# Side-chain replacements in a minibinder against a tetratricopeptide repeat protein

The site on the target, a tetratricopeptide repeat protein from Nitrososphaerota, posed a problem of mixed chemistry. Its helices presented aromatic and aliphatic side chains among amides and charges, so a binder had to cover nonpolar surface while accommodating polar groups that would otherwise bond to water.

Target sequence: MDSSELSSKGKKLLEDGKFEEALAFFEQALLKNPNDPDLLNDKGVALRSLGRYDEAIECFNKSLEIDPRDKHSS

Starting 90-residue minibinder: SEIMRLFKQFLQALRDAGLPEEAVKVLENKIKAIKNMEQLEEFVRNIAMPRFIEQLMGGVPISPAVRKRKMKEIKAVIEKIRKEVEELRQ

Folding the sequences together gives this model.
Amino acid sequence: MDSSELSSKGKKLLEDGKFEEALAFFEQALLKNPNDPDLLNDKGVALRSLGRYDEAIECFNKSLEIDPRDKHSS
Amino acid sequence: SEIMRLFKQFLQALRDAGLPEEAVKVLENKIKAIKNMEQLEEFVRNIAMPRFIEQLMGGVPISPAVRKRKMKEIKAVIEKIRKEVEELRQ
């Protein structure tokens, strides 16, 4: 399974609130593509949702160092 | 110092917006670990990025109107911090 497929499954699991399962898919995807800022961000979201804030903030920092783009409108 | 006063305001603004204390403590510890100007600038660059606070505050259970107001307040404190760091460079 390639990184794109792993990422898609992880994102679906995030939407379903299955944060530990989502995290596992993002970690597998990062083994294939370690500096992908979207994967790092998604891993951070899963970690934040699990209450693992130190790890989440580190993921967000790495993602934003690589790609400081604005993906969001509030 | 003025920068440390502003960091305290930043952490308080996050608490007021509903960020869990565990997350606030992580940021407080990162601030305490700053030892030089390079580390200070790196930390401030990271928190000032448009997406950082949005990602950090994701999942906090507040209404969209409250979120918009609180994010504006947090960003205003961040801007003061940025300006203070720029003055320290001079």

All structures and outcomes here were predicted rather than measured, and real binding may differ.

In the starting model, binder P20 and the helix 2 residues E22, A23 and V26 lay against target Y53. Binder V26, L27, K30, F52 and L56 surrounded target I57, while R51, F52 and Q55 of helix 4 covered the region around target F60 and L64. Each candidate carried one replacement in the best binder so far, called the parent.

(1) L56→R was predicted to impair engagement with the target severely. In the parent, this helix 4 leucine rested on target I57, whereas with arginine the binder could not be placed reliably. A charged group was probably a poor substitute for hydrocarbon against this nonpolar surface.

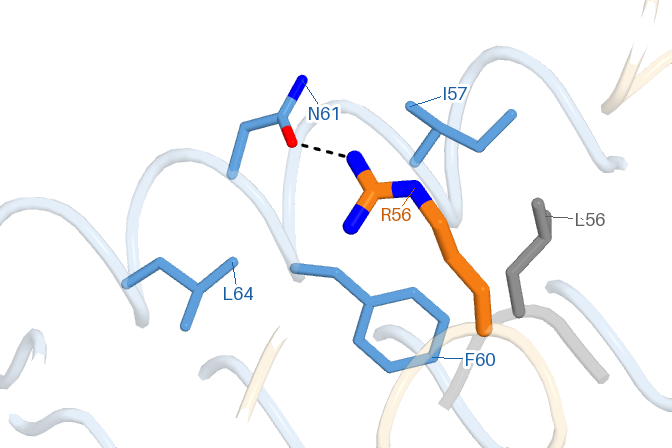
Binder L56→R near target I57, F60, N61 and L64, with the old side chain gray, the new one orange and target residues blue. Only one of the repeated predictions is pictured each time, with dashes for its possible hydrogen bonds; some don't hold up in repeat predictions, and the text doesn't count them.

(2) R51→T likely made a looser binder than the parent. From helix 4, arginine had reached target L64, D70, K71 and H72, but threonine only grazed L64. The short, neutral side chain apparently lacked the reach to cover this stretch.

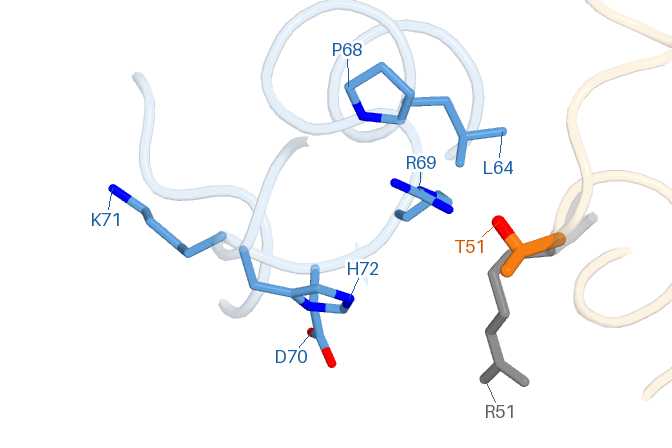
Binder R51→T with target L64 and P68 through H72.

(3) Modelling Q55→Y suggested much poorer binding. The helix 4 glutamine had formed a hydrogen bond to target N41 and a backbone hydrogen bond with target R48 while lying against target F60. Tyrosine gave no dependable arrangement of the complex, perhaps because a rigid ring could not fit where a slender polar chain had.

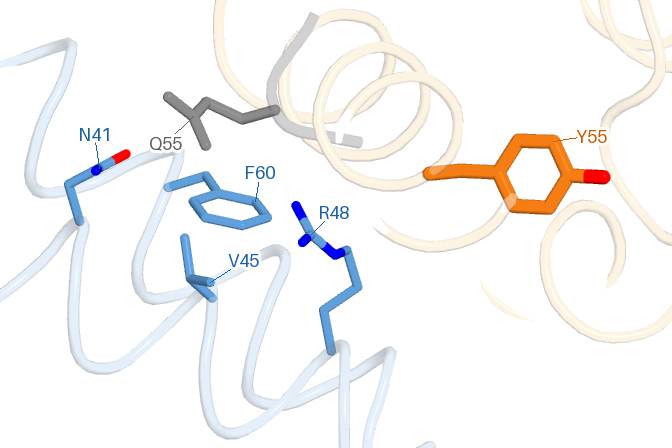
Binder Q55→Y laid onto the parent's pose, with target N41, V45, R48 and F60.

(4) In the prediction, E22→F seemed to hurt binding greatly. Glutamate in helix 2 had leaned on target Y53. Although two aromatic rings can stack in principle, phenylalanine left the binder's position uncertain, and there were no reliable contacts to explain the loss.

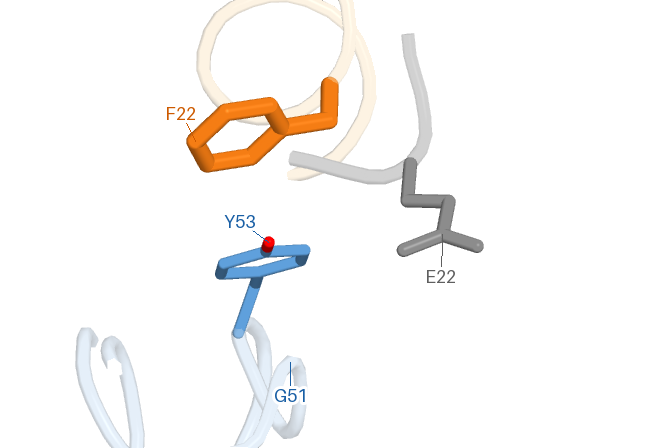
Binder E22→F beside target G51 and Y53.

(5) With G59→Q, engagement was expected to weaken. This loop position only brushed target R48 before and after, but neighbouring binder G58 lost its backbone hydrogen bond to that arginine. Glycine allows backbone angles that other residues disfavour, so the replacement may have strained the turn out of helix 4.

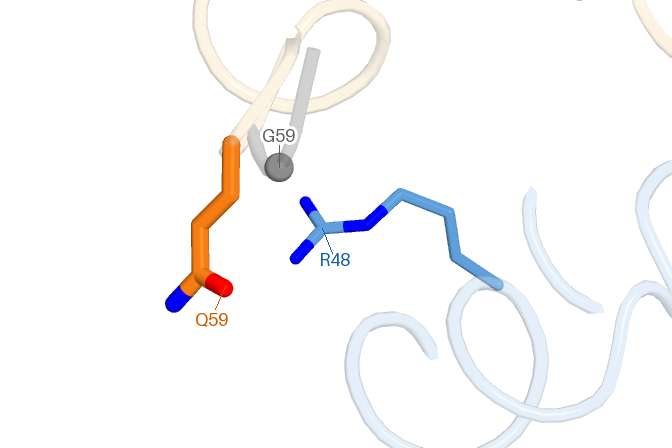
Binder G59→Q beside target R48.

(6) P20→I likely produced a far looser binder. The loop proline had sat against target Y53, and the isoleucine candidate had no trustworthy docked position. Since both residues are nonpolar, the difference may have lain in proline's compact ring or its restraint of the backbone ahead of helix 2.

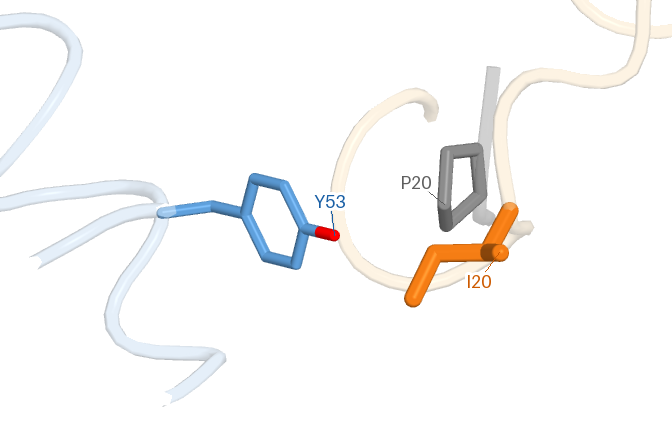
Binder P20→I beside target Y53.

(7) The calculation for R51→Y pointed to much poorer binding. Arginine's contacts with target L64 and D70 through H72 gave way to an uncertain placement of the whole binder. Taken with the threonine result, this suggested that the position needed flexible length, positive charge or both, which aromatic bulk could not supply.

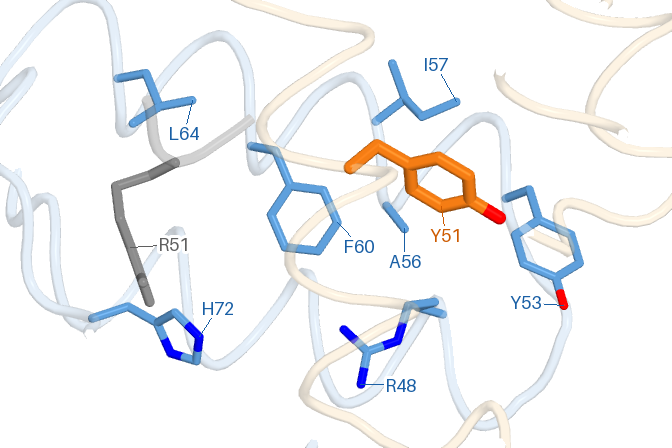
Binder R51→Y laid onto the parent's pose, with target residues including I57, F60, L64 and H72.

(8) E54→L appeared neutral for predicted binding, and the parent was retained. The helix 4 glutamate had been close to the like charge of target D70, while leucine made no consistent contact. Any relief of repulsion brought no net gain, and the backbone hydrogen bond from binder G58 to target R48 also disappeared.

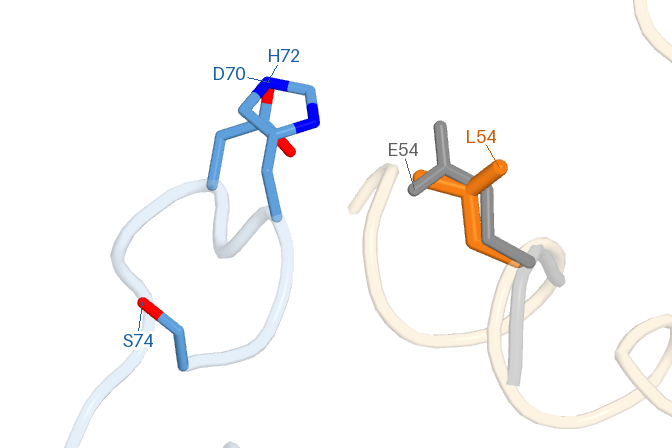
Binder E54→L with target D70, H72 and S74.

(9) N46→T was predicted to preserve engagement and was not carried forward. Asparagine and threonine at this helix 3 position both made only marginal contact with target N61, so the exchange of small polar residues probably altered little.

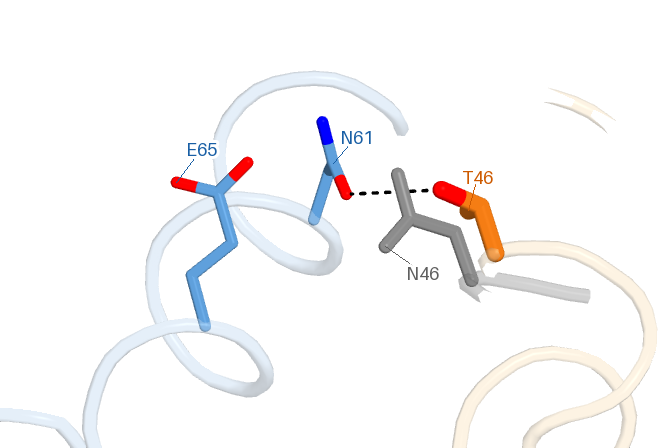
Binder N46→T with target N61 and E65.

(10) I47→Y likely made a far tighter binder, which became the parent. Isoleucine in helix 3 had made no stable contact, but tyrosine lay against target I57 and N61. Its longer side chain plausibly bridged a gap, offering a ring face to a partly aliphatic, partly polar surface. The gain came even though binder M49 lost its packing against target L64 and binder G58 lost its backbone hydrogen bond to target R48, suggesting that neither contact was essential.

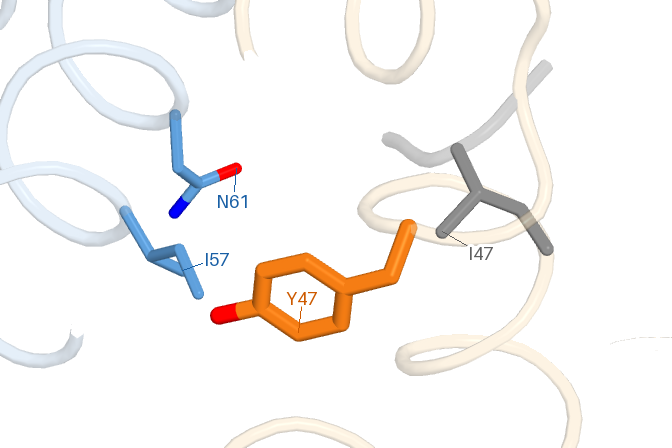
Binder I47→Y with target I57 and N61.

(11) Modelling R51→K suggested unchanged binding, so arginine stayed. In the new parent, arginine contacted target L64 and R69 and donated a hydrogen bond to the backbone of target P68. Lysine instead lay against target D70. Given the threonine and tyrosine results, a long, flexible cation seemed to matter more than any particular partner.

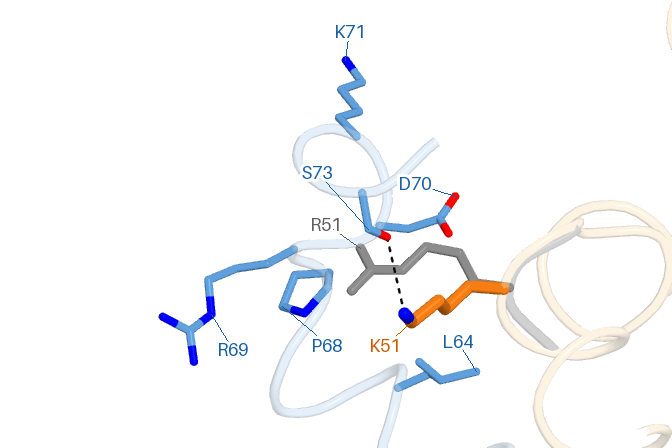
Binder R51→K with target L64, P68 through K71, and S73.

(12) Q55→K seemed to help predicted binding and joined Y47 in the parent. Lysine kept glutamine's hydrogen bond to target N41, its backbone hydrogen bond with target R48 and its contact with target F60. It added packing against target L64 and a salt bridge with target D70. The side chain appeared to suit both characters of the site, with methylenes for the nonpolar surface and an ammonium tip for the amide and carboxylate.

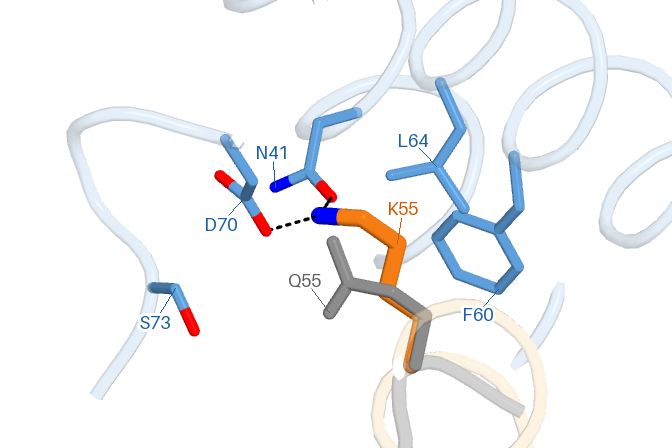
Binder Q55→K with target N41, F60, L64 and D70.

(13) V26→R was expected to impair engagement. Valine in helix 2 had touched both target D54 and I57. Arginine stayed against the aspartate and formed a salt bridge with it, but gave up the isoleucine. The ion pair, which must compete with water, probably did not repay the lost nonpolar packing.

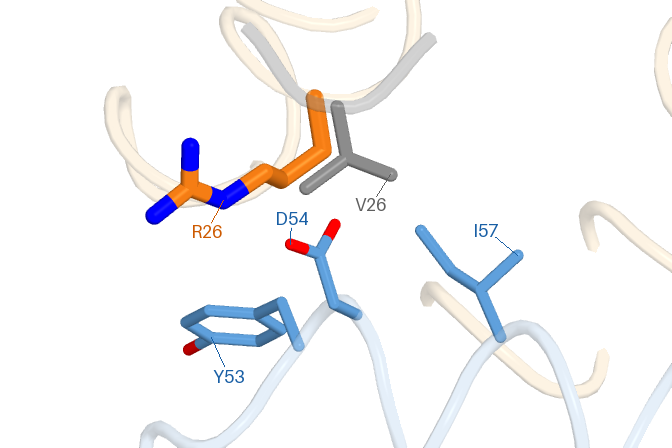
Binder V26→R with target Y53, D54 and I57.

(14) E22→R likely left the binder neither tighter nor looser, and it was not adopted. Arginine maintained the contact with target Y53 and added a hydrogen bond to the backbone of target G51. The added bond and reversed charge together had no evident net effect.

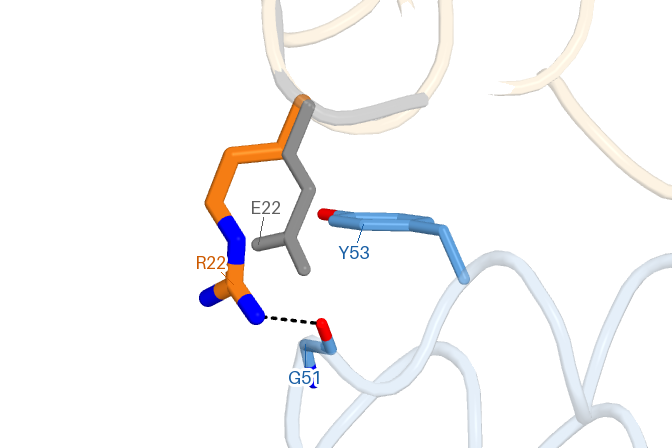
Binder E22→R with target G51 and Y53.

(15) The calculation for E22→A indicated unchanged binding, and glutamate remained. Alanine still reached target Y53, suggesting that the part of the residue nearest the backbone supplied enough contact. The earlier loss with phenylalanine therefore more likely arose from its ring than from removal of the acid.

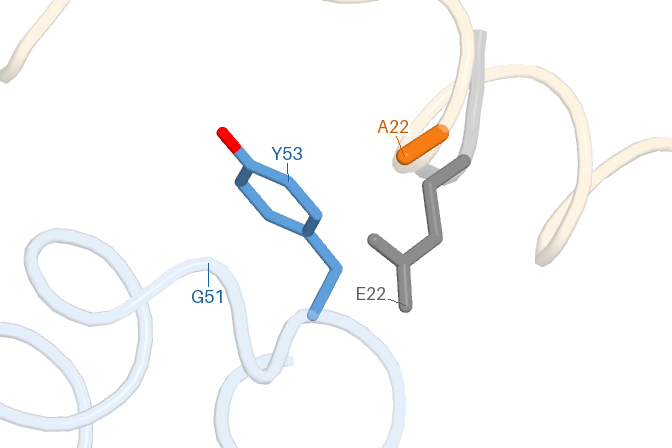
Binder E22→A with target G51 and Y53.

(16) In the model, A23→T seemed to hurt binding badly. Alanine in helix 2 had fitted against target Y53, whereas threonine only skimmed target Y53 and I57. Binder L56 moved from target I57 to F60, and binder R51 gained a hydrogen bond to the backbone of target R69. The branched side chain may have been too large for this close approach, disturbing packing farther along the interface.

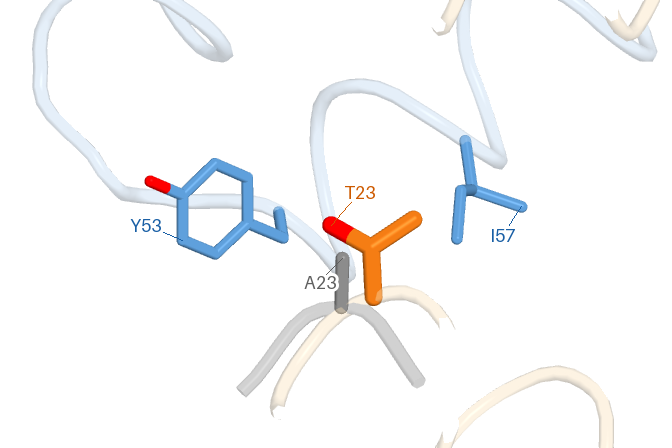
Binder A23→T with target Y53 and I57.

(17) K55→H was predicted to weaken engagement sharply. Histidine retained the backbone hydrogen bond with target R48 and contact with target F60 and L64, but the bonds to target N41 and D70 vanished and the binder shifted. Shorter, stiffer and mostly uncharged, histidine probably could not reach the polar partners as lysine did. Like tyrosine, it placed a ring where flexible chains had fared better.

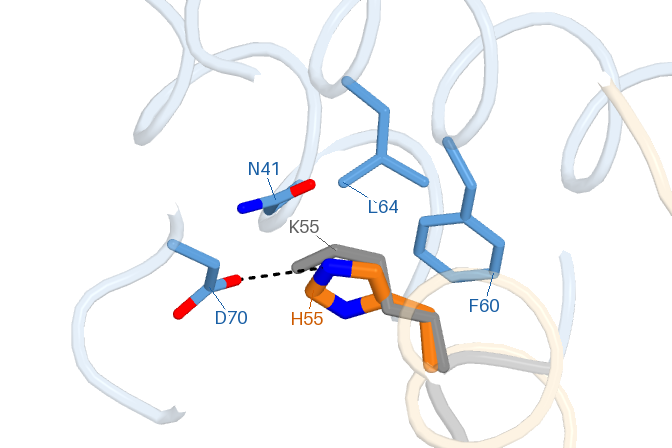
Binder K55→H with target N41, F60, L64 and D70.

(18) G58→E likely gave a much looser binder than the parent. Both residues made only glancing contact with target R48, and no salt bridge formed despite the opposite charges. The contacts did not explain the loss, although the end of helix 4 may have required glycine's backbone freedom.

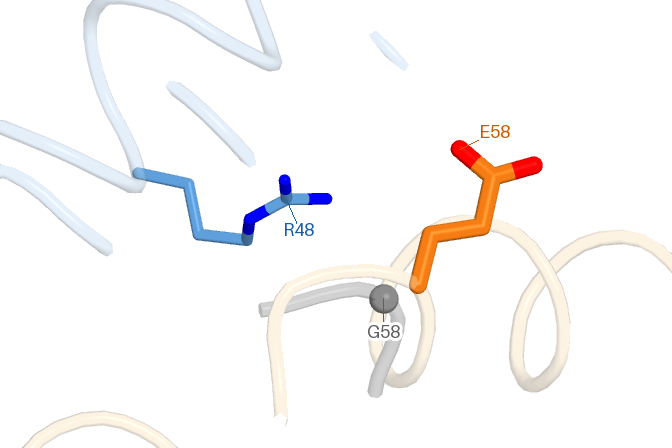
Binder G58→E beside target R48.

(19) Modelling G59→Q, now in the parent carrying Y47 and K55, suggested poorer binding. Where glycine had scarcely met target R48, glutamine lay against target R48 and S49 and formed a hydrogen bond to the serine. A loss in both parents, with or without added contacts, was consistent with a conformational preference for glycine in this loop.

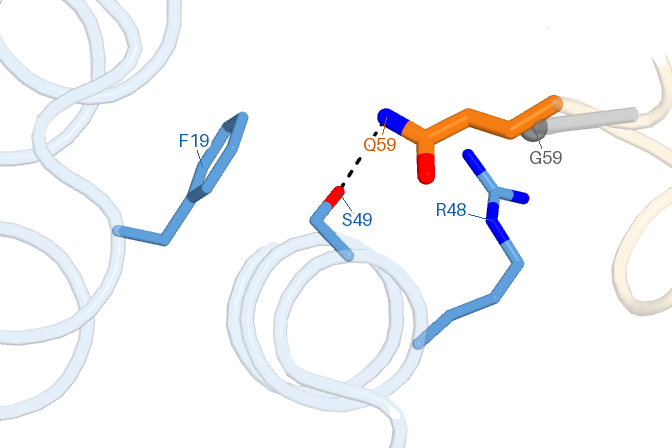
Binder G59→Q with target F19, R48 and S49.

The best design overall was candidate 12, carrying I47→Y/Q55→K. It was predicted to bind far better than the starting design, and its interface was modelled with confidence.

Final sequence: SEIMRLFKQFLQALRDAGLPEEAVKVLENKIKAIKNMEQLEEFVRNYAMPRFIEKLMGGVPISPAVRKRKMKEIKAVIEKIRKEVEELRQ

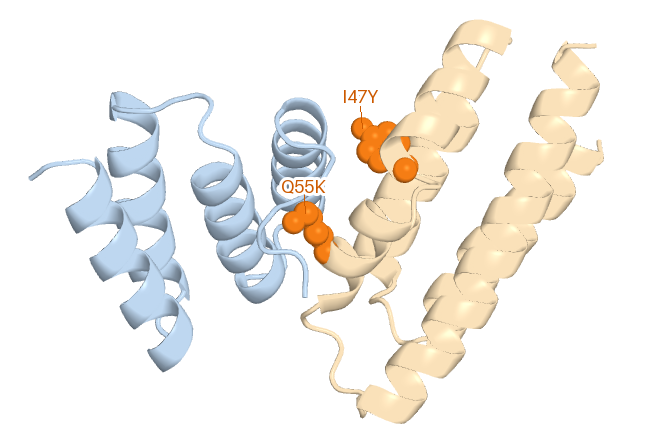
The whole final complex, with the target pale blue, the binder pale orange and the I47→Y/Q55→K side chains as orange spheres.

The predictions favoured a binder that covered target Y53, I57, F60 and L64 closely and reached the surrounding polar groups with flexible chains. On the binder, this meant compact P20 and A23 against target Y53, nonpolar V26, F52 and L56 around target I57, and a tyrosine at 47 spanning target I57 and N61. Binder position 55 did best with lysine, which combined packing with bonds to target N41 and D70. Binder position 51 accepted arginine or lysine, and position 22 accepted glutamate, arginine or alanine.

The predictions disfavoured arginine at binder positions 26 and 56, the aromatic rings tried at 22, 51 and 55, isoleucine at 20, threonine at 23 or 51, and the replacements tried for the glycines at 58 and 59. A new polar bond alone did not ensure better predicted binding, and the salt bridge that accompanied a gain was one that left the residue's existing contacts intact.